# VH and VL Swaps Against NapD: Worked Problems

The target is the chaperone NapD from Stappiaceae; NapD proteins assist the maturation of the periplasmic nitrate reductase. The binder is an antibody Fv, a VH paired with a VL. Structures and binding changes here are all a model's predictions; nothing was measured.

Target (NapD): MSETAHEHHISSAVVSVVPEHAEGVIRSLEAMADTEVHHRTDSKIVIVLEGPSEKAIGGRLAQIALLDHVLSANLVYEIIDTGTADTAATVEGGQP

Starting binder (VH, then VL): VH: EVQLQESGPGLVKPSQSLSLTCTVTGYSNISHDFWNWLRQLPGNKLEWMGYIFVDILIEYNPSLKRRISITRDTSKNQFFLQLNSVTTEDTATYYCARIDIRIIGGMDYWGQGTSVTVSS VL: DIQMTQTTSSLSASLGDRVTISCRASQDISKYFNWYQQKPDGTVKLLIYYASRLHSGVPSRFSGSGSGTDYSLTISNLDQDDIATYFCQQDYNSSSTFGGGTKLEIK

A model of the two together, with the target as the first chain:
């Protein structure tokens, strides 16, 4: 894998949380750069991440997984925009 | 471009189950986005019924939670609504709709709607 | 459930006018809020998402604003195509709800 100056990665992830602490986790996620909260339930939060590379996205997910009351953070979907037509890439998470 | 179309019976008897299919065509793959069911009751009352997002996140309107089921068949690019134990209060126009994962919460494509009447 | 209230059920205006449609949530929904247009034939289109973001292909004469509990849609330079019913929606949590709609007529 190589990173170019024109790569733009857009990924979705599911963040599993301790339910009574979901609002606090959402506040933390909303404060992070290049991270948007897309949807929330009692125990799962869907986020969208943007970054220049797979490594940047993975690093952000690792940071999210370490937040208080976060049980897991798993990729679901990724788009890599290289200045041509989008090519979708799906990451099969399968984490219960 | 993405197109959604609802199909199913237009008439259902009380106490039976309502089953609808949403067929997705165009360049979309239903394995990703949020796939929703909605209905419009008499008086222009729009009601969100539920969605499926991948097989691990399925959410339902609490008022329907005990009698609704949403499933999908990715090989056919279809997702399904089942509403059990219907009454005349379930008479409505039913819509399917997509939420693009890149748009925060907005349903950007809707089906044309299908009318369902519940009567004896 | 979070209740969404559109107190104006119908509105009549002239071509070229500027109108504002209001929607109030029963609690703070942090801009997780959308506007839809339903044409008389039943066709539904997304206009505004996340309170103020204009959906692709929607004319710039539509704009959304608001935060907390109070939100509005402004339509400038009304056109014949704007004859429709406008619905607000919250998606703050998994239990999404809609307002009752505001029917816009051009006289």
């Amino acid at each position: 894998m190589s990173e170019t100056a024109h790569e733009h990665h857009i990924s979705s992830a599911v963040v599993s949380v301790v339910p009574e602490h979901a609002e606090g986790v959402i506040r933390s996620l909303e404060a992070m750069a290049d991270t948007e909260v897309h949807h929330r339930t009692d125990s799962k939060i869907v986020i969208v991440l943007e970054g220049p590379s797979e490594k940047a996205i993975g690093g952000r997910l690792a940071q999210i997984a370490l937040l208080d009351h976060v049980l897991s953070a798993n990729l679901v979907y990724e788009i890599i925009d290289t200045g041509t037509a989008d090519t979708a890439a799906t990451v099969e998470g399968g984490q219960p | 471009e993405v197109q959604l179309q609802e199909s199913g019976p237009g008439l259902v008897k009380p106490s039976q189950s309502l089953s609808l299919t949403c067929t997705v065509t165009g360049y979309s793959n239903i394995s990703h986005d949020f796939w929703n069911w909605l209905r419009q009751l008499p008086g222009n009352k729009l009601e969100w019924m539920g969605y499926i997002f991948v097989d691990i996140l399925i959410e339902y309107n609490p008022s329907l939670k005990r009698r609704i089921s949403i499933t999908r068949d990715t090989s056919k690019n279809q997702f399904f609504l089942q509403l059990n134990s219907v009454t005349t209060e379930d008479t409505a126009t039913y819509y399917c709709a997509r939420i693009d994962i890149r748009i925060i919460g907005g349903m950007d494509y809707w089906g044309q709607g299908t009318s369902v009447t519940v009567s004896s | 459930d979070i209740q969404m209230t559109q107190t104006t059920s119908s509105l009549s205006a002239s071509l070229g006018d500027r109108v504002t449609i209001s929607c109030r949530a029963s609690q703070d929904i942090s801009k997780y809020f959308n506007w839809y247009q339903q044409k008389p034939d039943g066709t539904v289109k997304l206009l505004i998402y996340y309170a103020s973001r204009l959906h692709s292909g929607v004319p710039s004469r539509f704009s959304g604003s608001g935060s907390g509990t109070d939100y509005s849609l402004t339509i400038s330079n009304l056109d014949q195509d704007d004859i429709a019913t406008y619905f607000c929606q919250q998606d703050y949590n998994s239990s999404s709800t809609f307002g009752g709609g505001t029917k816009l007529e051009i006289k």

Residues are numbered sequentially along each chain, not by an antibody scheme. In the starting model, the binder covers a strand-rich face of NapD. VH H32 and I101 lie against target Y77, while F34 and Y51 meet the H38–H39 stretch. VH F53 and V54 reach V76, E59 sits on T41, and R102 covers I79. The backbones of VH D100, I101 and I103 hydrogen-bond to H38, and I104 rests on E36 and H38. On the other chain, VL Y32 bonds to E30 and to the backbone of V37, R53 forms a salt bridge with E36, and Y92 and S94 engage R40, with Y92 also reaching E23.

Each problem compares a mutant with the parent, the best design so far.

## 1. VH H32P + VL N93G

VH H32, in CDR-H1, lies against target Y77. VL N93, in CDR-L3, only grazes H39 and R40. Would the mutant carrying both swaps bind NapD better or worse than the parent?

Result: Neither; predicted binding is about the same, and the parent stays. P32 still covers Y77, and the backbone of G93 gains a hydrogen bond to H39. Proline can supply nonpolar contact without a ring, which may be why losing histidine costs little here.

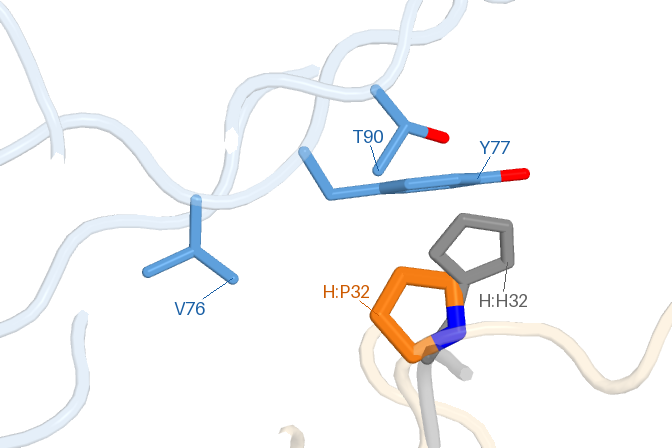
Close-up of VH H32P, old side chain gray and new one orange, with target V76, Y77 and T90 in blue. In every panel, a dashed line is a polar contact in that particular model; the text goes by what most predictions agree on, which may be fewer bonds.

## 2. VH G105Q + VL R53Y

VH G105, in CDR-H3, has only a slight contact with H38. VL R53, in CDR-L2, makes a salt bridge with target E36. If we are deciding which designs to keep, should we expect this mutant to bind worse than the parent?

Result: Yes, worse than the parent, by prediction; neither swap is kept. The model finds no reliable placement for the mutant, so its new contacts cannot be read. Tyrosine has no positive charge with which to answer E36, a plausible part of the loss, but the glycine swap came along and the two cannot be separated.

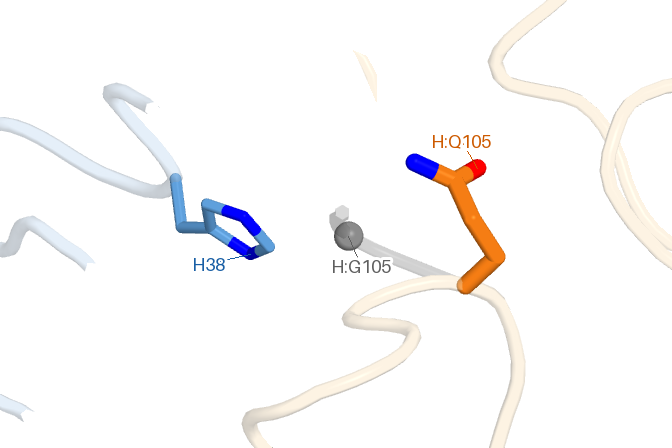
Close-up of VH G105Q, old residue gray and new side chain orange, with target H38 in blue.

## 3. VH I56D + VL Y32W

VH I56, in CDR-H2, has no lasting contact with the target. VL Y32, in CDR-L1, hydrogen-bonds to E30 and to the backbone of V37, and also lies against V37. What is the predicted binding verdict on this pair?

Result: Unfavorable; weaker binding is predicted, and the parent stands. The mutant's pose is too uncertain to show what replaces the old contacts. Tryptophan lacks tyrosine's hydroxyl, so the polar contacts of Y32 may be hard to replace. The aspartate could matter too; the pair does not say.

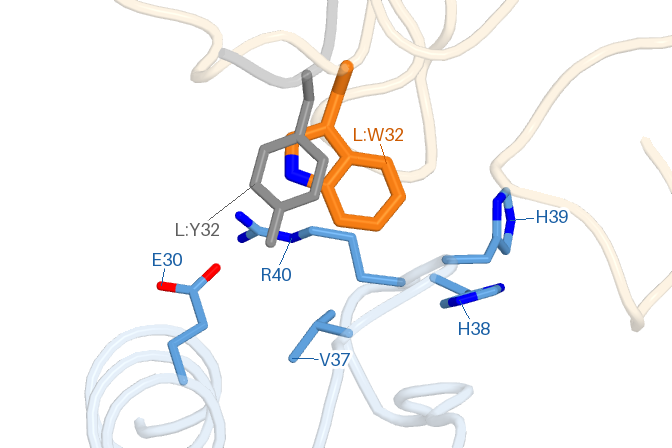
Close-up of VL Y32W, old side chain gray and new one orange, with target E30, V37, H38, H39 and R40 in blue.

## 4. VH Y51W + VH L57P

Both swaps fall in CDR-H2. Y51 hydrogen-bonds to target H39 and rests on it; L57 just brushes T41, K44 and V46. Predict the direction in which the double mutant shifts affinity for NapD.

Result: Downward; affinity is expected to drop, so both residues revert. Again the model gives no dependable pose. Proline restricts the backbone and could disturb the loop, while tryptophan changes the polar group facing H39. Which swap weighs more is unknown.

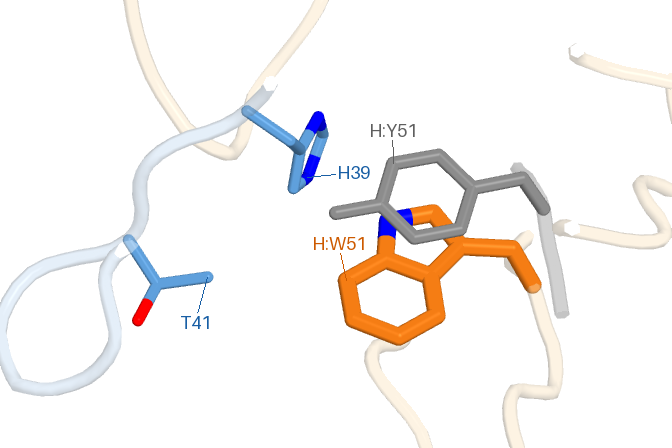
Close-up of VH Y51W, old side chain gray and new one orange, with target H39 and T41 in blue.

## 5. VL Y92G

VL Y92 sits in CDR-L3. It hydrogen-bonds to target E23 and R40, adds a backbone hydrogen bond to R40, and lies along the R40 side chain. Assess whether removing its side chain is likely to gain or lose affinity.

Result: Likely to lose affinity, according to the model, and Y92 stays. This is a single swap, so the predicted loss belongs to it. Glycine offers neither a ring nor a hydroxyl, which probably leaves E23 and R40 poorly served, although the mutant's own pose is unresolved.

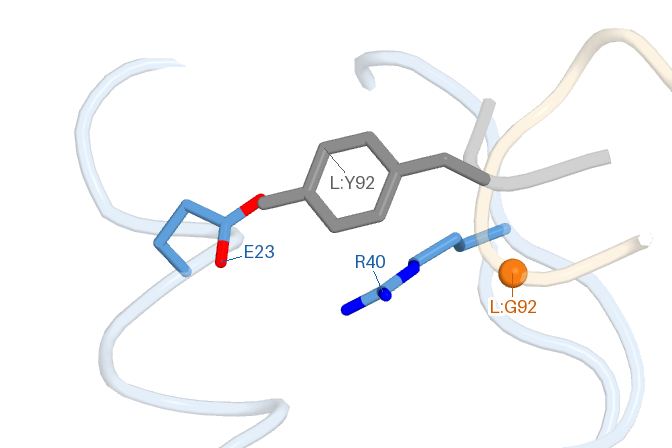
Close-up of VL Y92G, old side chain gray and new residue orange, with target E23 and R40 in blue.

## 6. VH F34Y

VH F34, in CDR-H1, nestles against target H38, H39 and V46. The swap keeps the aromatic ring and adds a hydroxyl. Would this mutant bind better or worse than the parent?

Result: Worse than the parent, in the model's estimate; F34 is retained. No trustworthy arrangement emerges for Y34. A likely reason is that the added polar group suits this partly greasy contact, with V46 in it, less well than a plain phenyl ring.

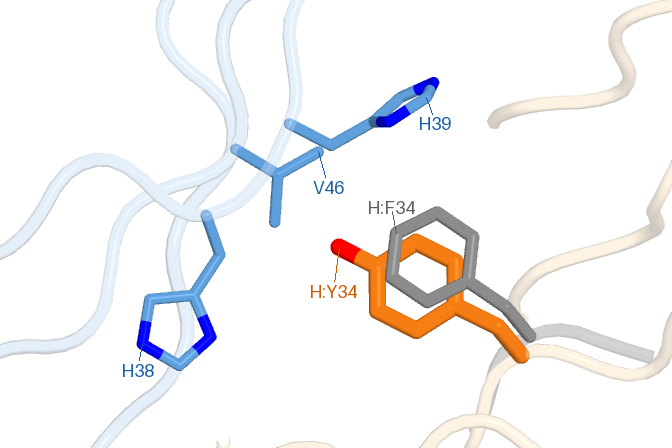
Close-up of VH F34Y, old side chain gray and new one orange, with target H38, H39 and V46 in blue.

## 7. VH I101F

VH I101, in CDR-H3, touches target S12 and Y77, and its backbone hydrogen-bonds to H38. The swap exchanges a branched aliphatic side chain for an aromatic one. When choosing designs to keep, should we expect this mutant to bind worse than the parent?

Result: No; it is predicted to bind far better, and I101F is carried forward in the new parent. F101 keeps S12, Y77 and the backbone bond to H38, and extends to I79. Elsewhere VH I56 now meets V14, while F34 lets go of H38. The larger, nonpolar ring probably covers more of the surface around Y77 and I79.

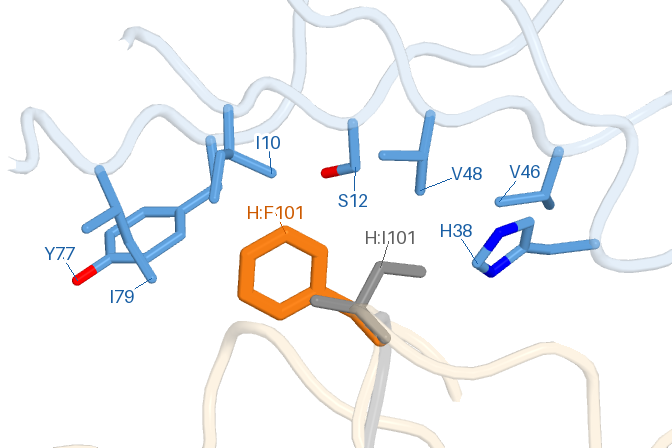
Close-up of VH I101F, old side chain gray and new one orange, with target I10, S12, H38, V46, V48, Y77 and I79 in blue.

## 8. VH H32F + VL D91H

VH H32 still rests on target Y77. VL D91, in CDR-L3, makes no lasting contact with NapD. What is the predicted binding verdict on this pair, added to the parent with F101?

Result: Favorable; stronger binding is predicted, and both swaps join the parent. F32 stays on Y77, and H91 comes only lightly near H38. F101 adds I10 and VL Y32 lies against V37, while VL Y92 gives up its packing on R40. A nonpolar ring may suit Y77, but the gain belongs to the pair and cannot be divided.

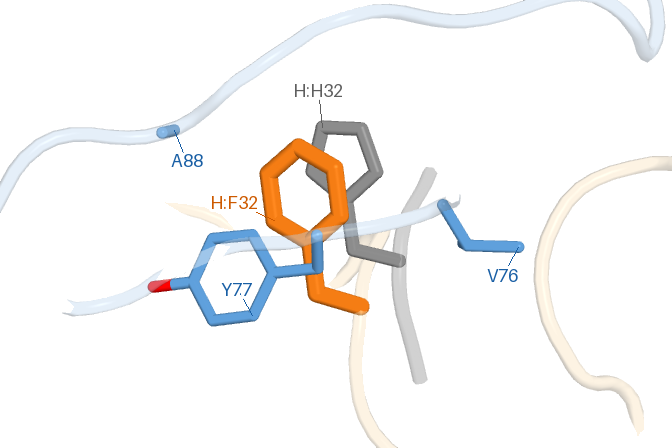
Close-up of VH H32F, old side chain gray and new one orange, with target V76, Y77 and A88 in blue.

## 9. VH F34M + VH F101M

In the parent, VH F34 touches H39 and V46, while F101 covers I10, S12, Y77 and I79 and holds H38 through its backbone. Both become methionine. Predict the direction in which affinity shifts.

Result: Downward; affinity likely falls, and both phenylalanines stay. Yet M34 and M101 preserve the old contacts, and M101 even adds S11. VL Y92 regains R40 and VH F53 reaches V76, but VL Y32 loses its bond to the V37 backbone. Losing two aromatic rings may matter, though the contacts do not clearly explain the result or show which swap hurts.

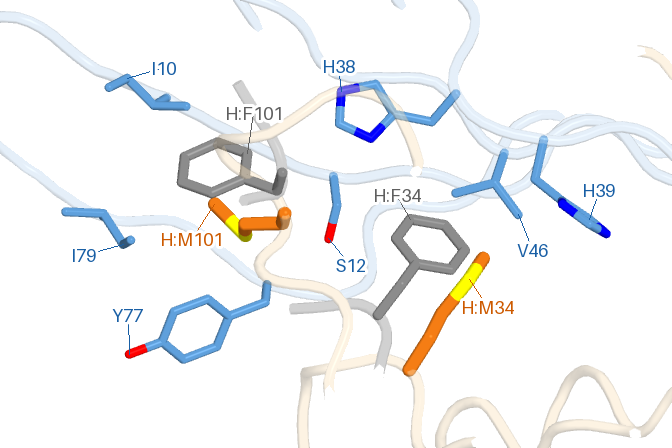
Close-up of VH F101M and F34M, old side chains gray and new ones orange, with target I10, S12, H38, H39, V46, Y77 and I79 in blue.

## 10. VH R102Y + VL S30W

VH R102, in CDR-H3, lies over target I10 and I79. VL S30, in CDR-L1, has no lasting target contact. Assess whether the double mutant is likely to gain or lose affinity.

Result: Likely to lose affinity, by prediction; the parent is unchanged. Y102 still covers I10 and I79, and W30 finds target R27. Against that, VL Y32 loses its bond to the V37 backbone, VL S94 its backbone pairing with R40, and VH I56 its contact with K44. These lost polar contacts may outweigh the new one, but the responsible swap is not isolated.

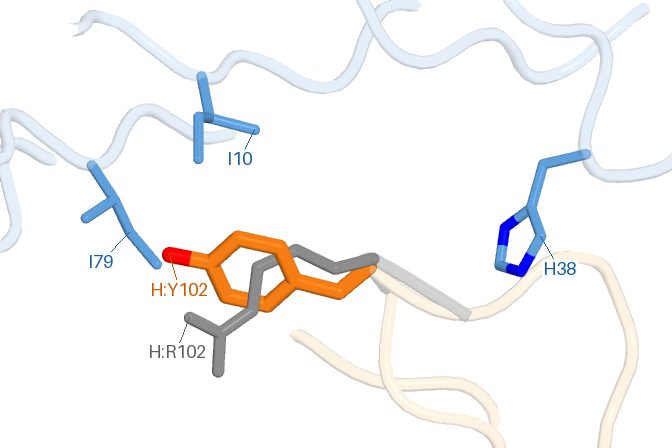
Close-up of VH R102Y, old side chain gray and new one orange, with target I10, H38 and I79 in blue.

## 11. VH I104A

VH I104, in CDR-H3, rests against target H38. Alanine keeps the nonpolar character but removes most of the side chain. Would the mutant bind better or worse than the parent?

Result: Worse, and by a large margin in the prediction; I104 stays. A104 only skims E36 and H38. New contacts from VH F53 and I56 to V76, and from VL Y92 to R40, do not make up for it. The likely cause is lost nonpolar bulk beside H38.

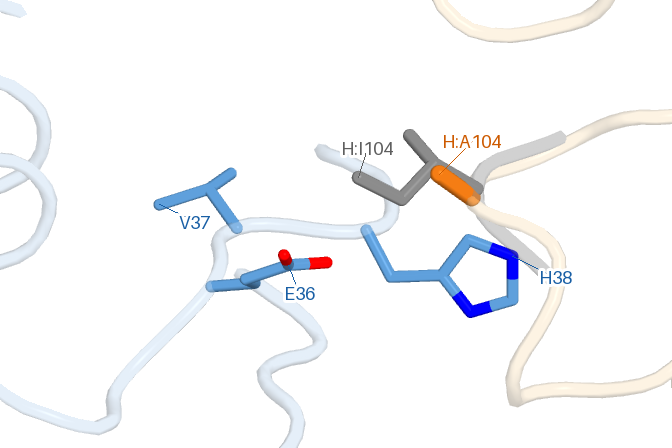
Close-up of VH I104A, old side chain gray and new one orange, with target E36, V37 and H38 in blue.

## 12. VH L57S

VH L57, in CDR-H2, now lies along target K44. Serine is smaller and polar. For a decision on which designs to keep, should this mutant be expected to bind worse than the parent?

Result: Yes, weaker than the parent by prediction, so L57 remains. S57 loses K44 and merely grazes T41. Gains appear elsewhere, from VH F53 to V76, VH F101 to S11 and VL Y92 to R40, without rescuing the design. Leucine probably helps by covering the aliphatic part of the lysine.

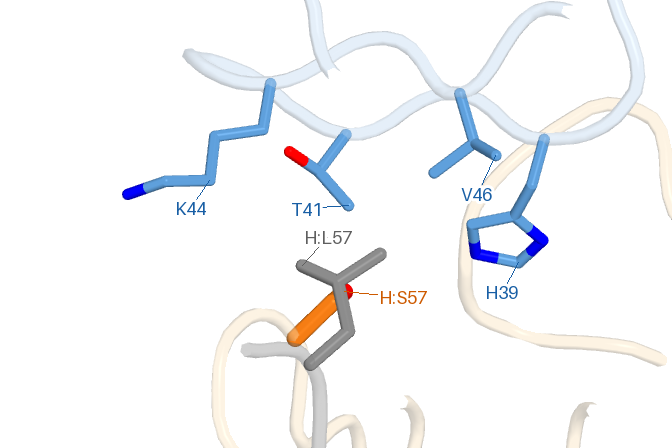
Close-up of VH L57S, old side chain gray and new one orange, with target H39, T41, K44 and V46 in blue.

## 13. VH E59K

VH E59, in CDR-H2, sits on target T41. The swap reverses its charge. What is the predicted binding verdict?

Result: Unfavorable; the model expects weaker binding, and E59 stays. K59 still touches T41, and VL Y32 and Y92 both move onto R40, but VH I56 loses K44. A positive charge is probably unwelcome near a stretch of NapD that already carries R40 and K44.

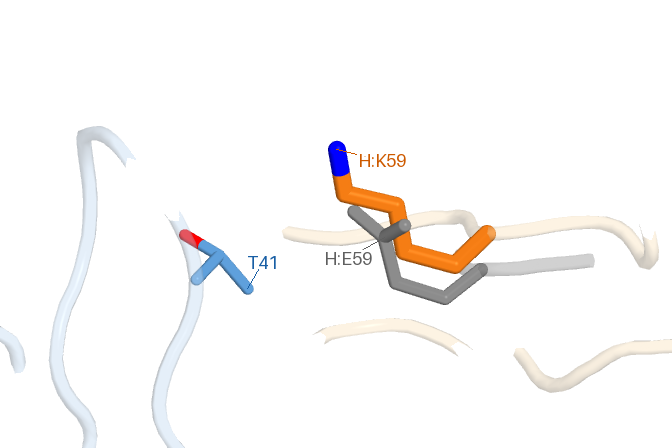
Close-up of VH E59K, old side chain gray and new one orange, with target T41 in blue.

## 14. VH F32I

VH F32, which entered with VL D91H, covers target Y77. Isoleucine is nonpolar but not aromatic. Predict the direction in which this swap shifts affinity.

Result: Neither direction; affinity is predicted to hold, and the parent keeps F32. I32 also covers Y77, though VH I56 loses K44. Nonpolar contact, rather than an aromatic ring, seems to be enough here.

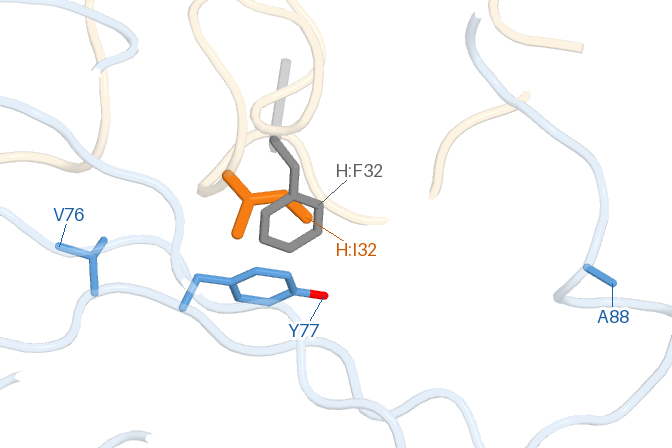
Close-up of VH F32I, old side chain gray and new one orange, with target V76, Y77 and A88 in blue.

## 15. VH D55E

VH D55, in CDR-H2, has no lasting contact with NapD. Glutamate keeps the negative charge and is slightly longer. Assess whether the mutant is likely to gain or lose affinity.

Result: Likely neither; predicted affinity is about level, and D55 stays. E55 finds no lasting contact either, so a like-charged swap at a position off the interface plausibly changes little.

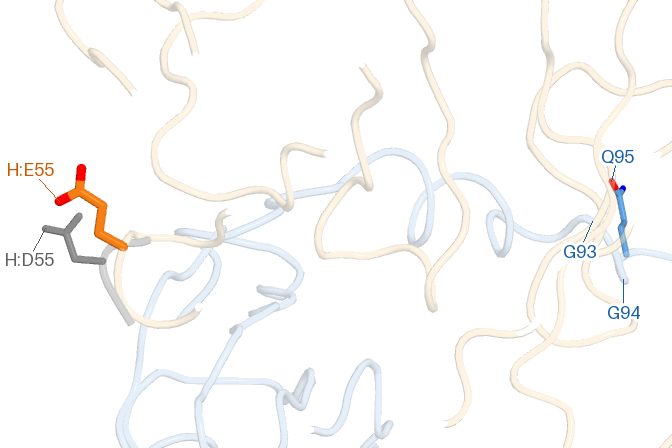
Close-up of VH D55E, old side chain gray and new one orange, with target G93, G94 and Q95 in blue.

## The final design and its lessons

The best design is the start plus VH I101F, VH H32F and VL D91H, and it is predicted to bind far better than the start.

Final binder (VH, then VL): VH: EVQLQESGPGLVKPSQSLSLTCTVTGYSNISFDFWNWLRQLPGNKLEWMGYIFVDILIEYNPSLKRRISITRDTSKNQFFLQLNSVTTEDTATYYCARIDFRIIGGMDYWGQGTSVTVSS VL: DIQMTQTTSSLSASLGDRVTISCRASQDISKYFNWYQQKPDGTVKLLIYYASRLHSGVPSRFSGSGSGTDYSLTISNLDQDDIATYFCQQHYNSSSTFGGGTKLEIK

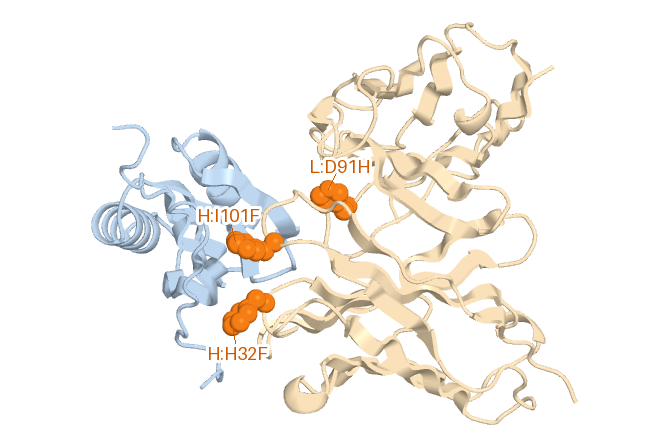
The whole final complex, with the target pale blue, the binder pale orange, and the side chains that differ from the start shown as orange spheres.

The predictions favor a broad nonpolar CDR-H3 contact on NapD. At VH 101, phenylalanine is far better than isoleucine, spanning I10, S12, Y77 and I79 while its backbone holds H38. Methionine there looks worse, but only alongside F34M. At VH 104, keep isoleucine's bulk against H38 and avoid alanine.

Around the edge, VH 34 favors phenylalanine over tyrosine against H39 and V46. VH 57 wants leucine on K44 rather than serine, and VH 59 favors glutamate over lysine beside T41. VH 32 is forgiving: several side chains can cover Y77, and the benefit seen with H32F may owe something to VL D91H.

From the light chain, NapD appears to want polar partners. VL Y92 serves E23 and should not be cut to glycine. VL Y32, which bonds to E30 and the V37 backbone, and VL R53, which pairs with E36, are sensible to keep, though their swaps were tested only in combination. The same caution covers VH Y51 at H39.

In short, the predictions favor filling the nonpolar surface around Y77 and I79, matching charge at E36, and avoiding lost bulk at H38 or added positive charge near K44.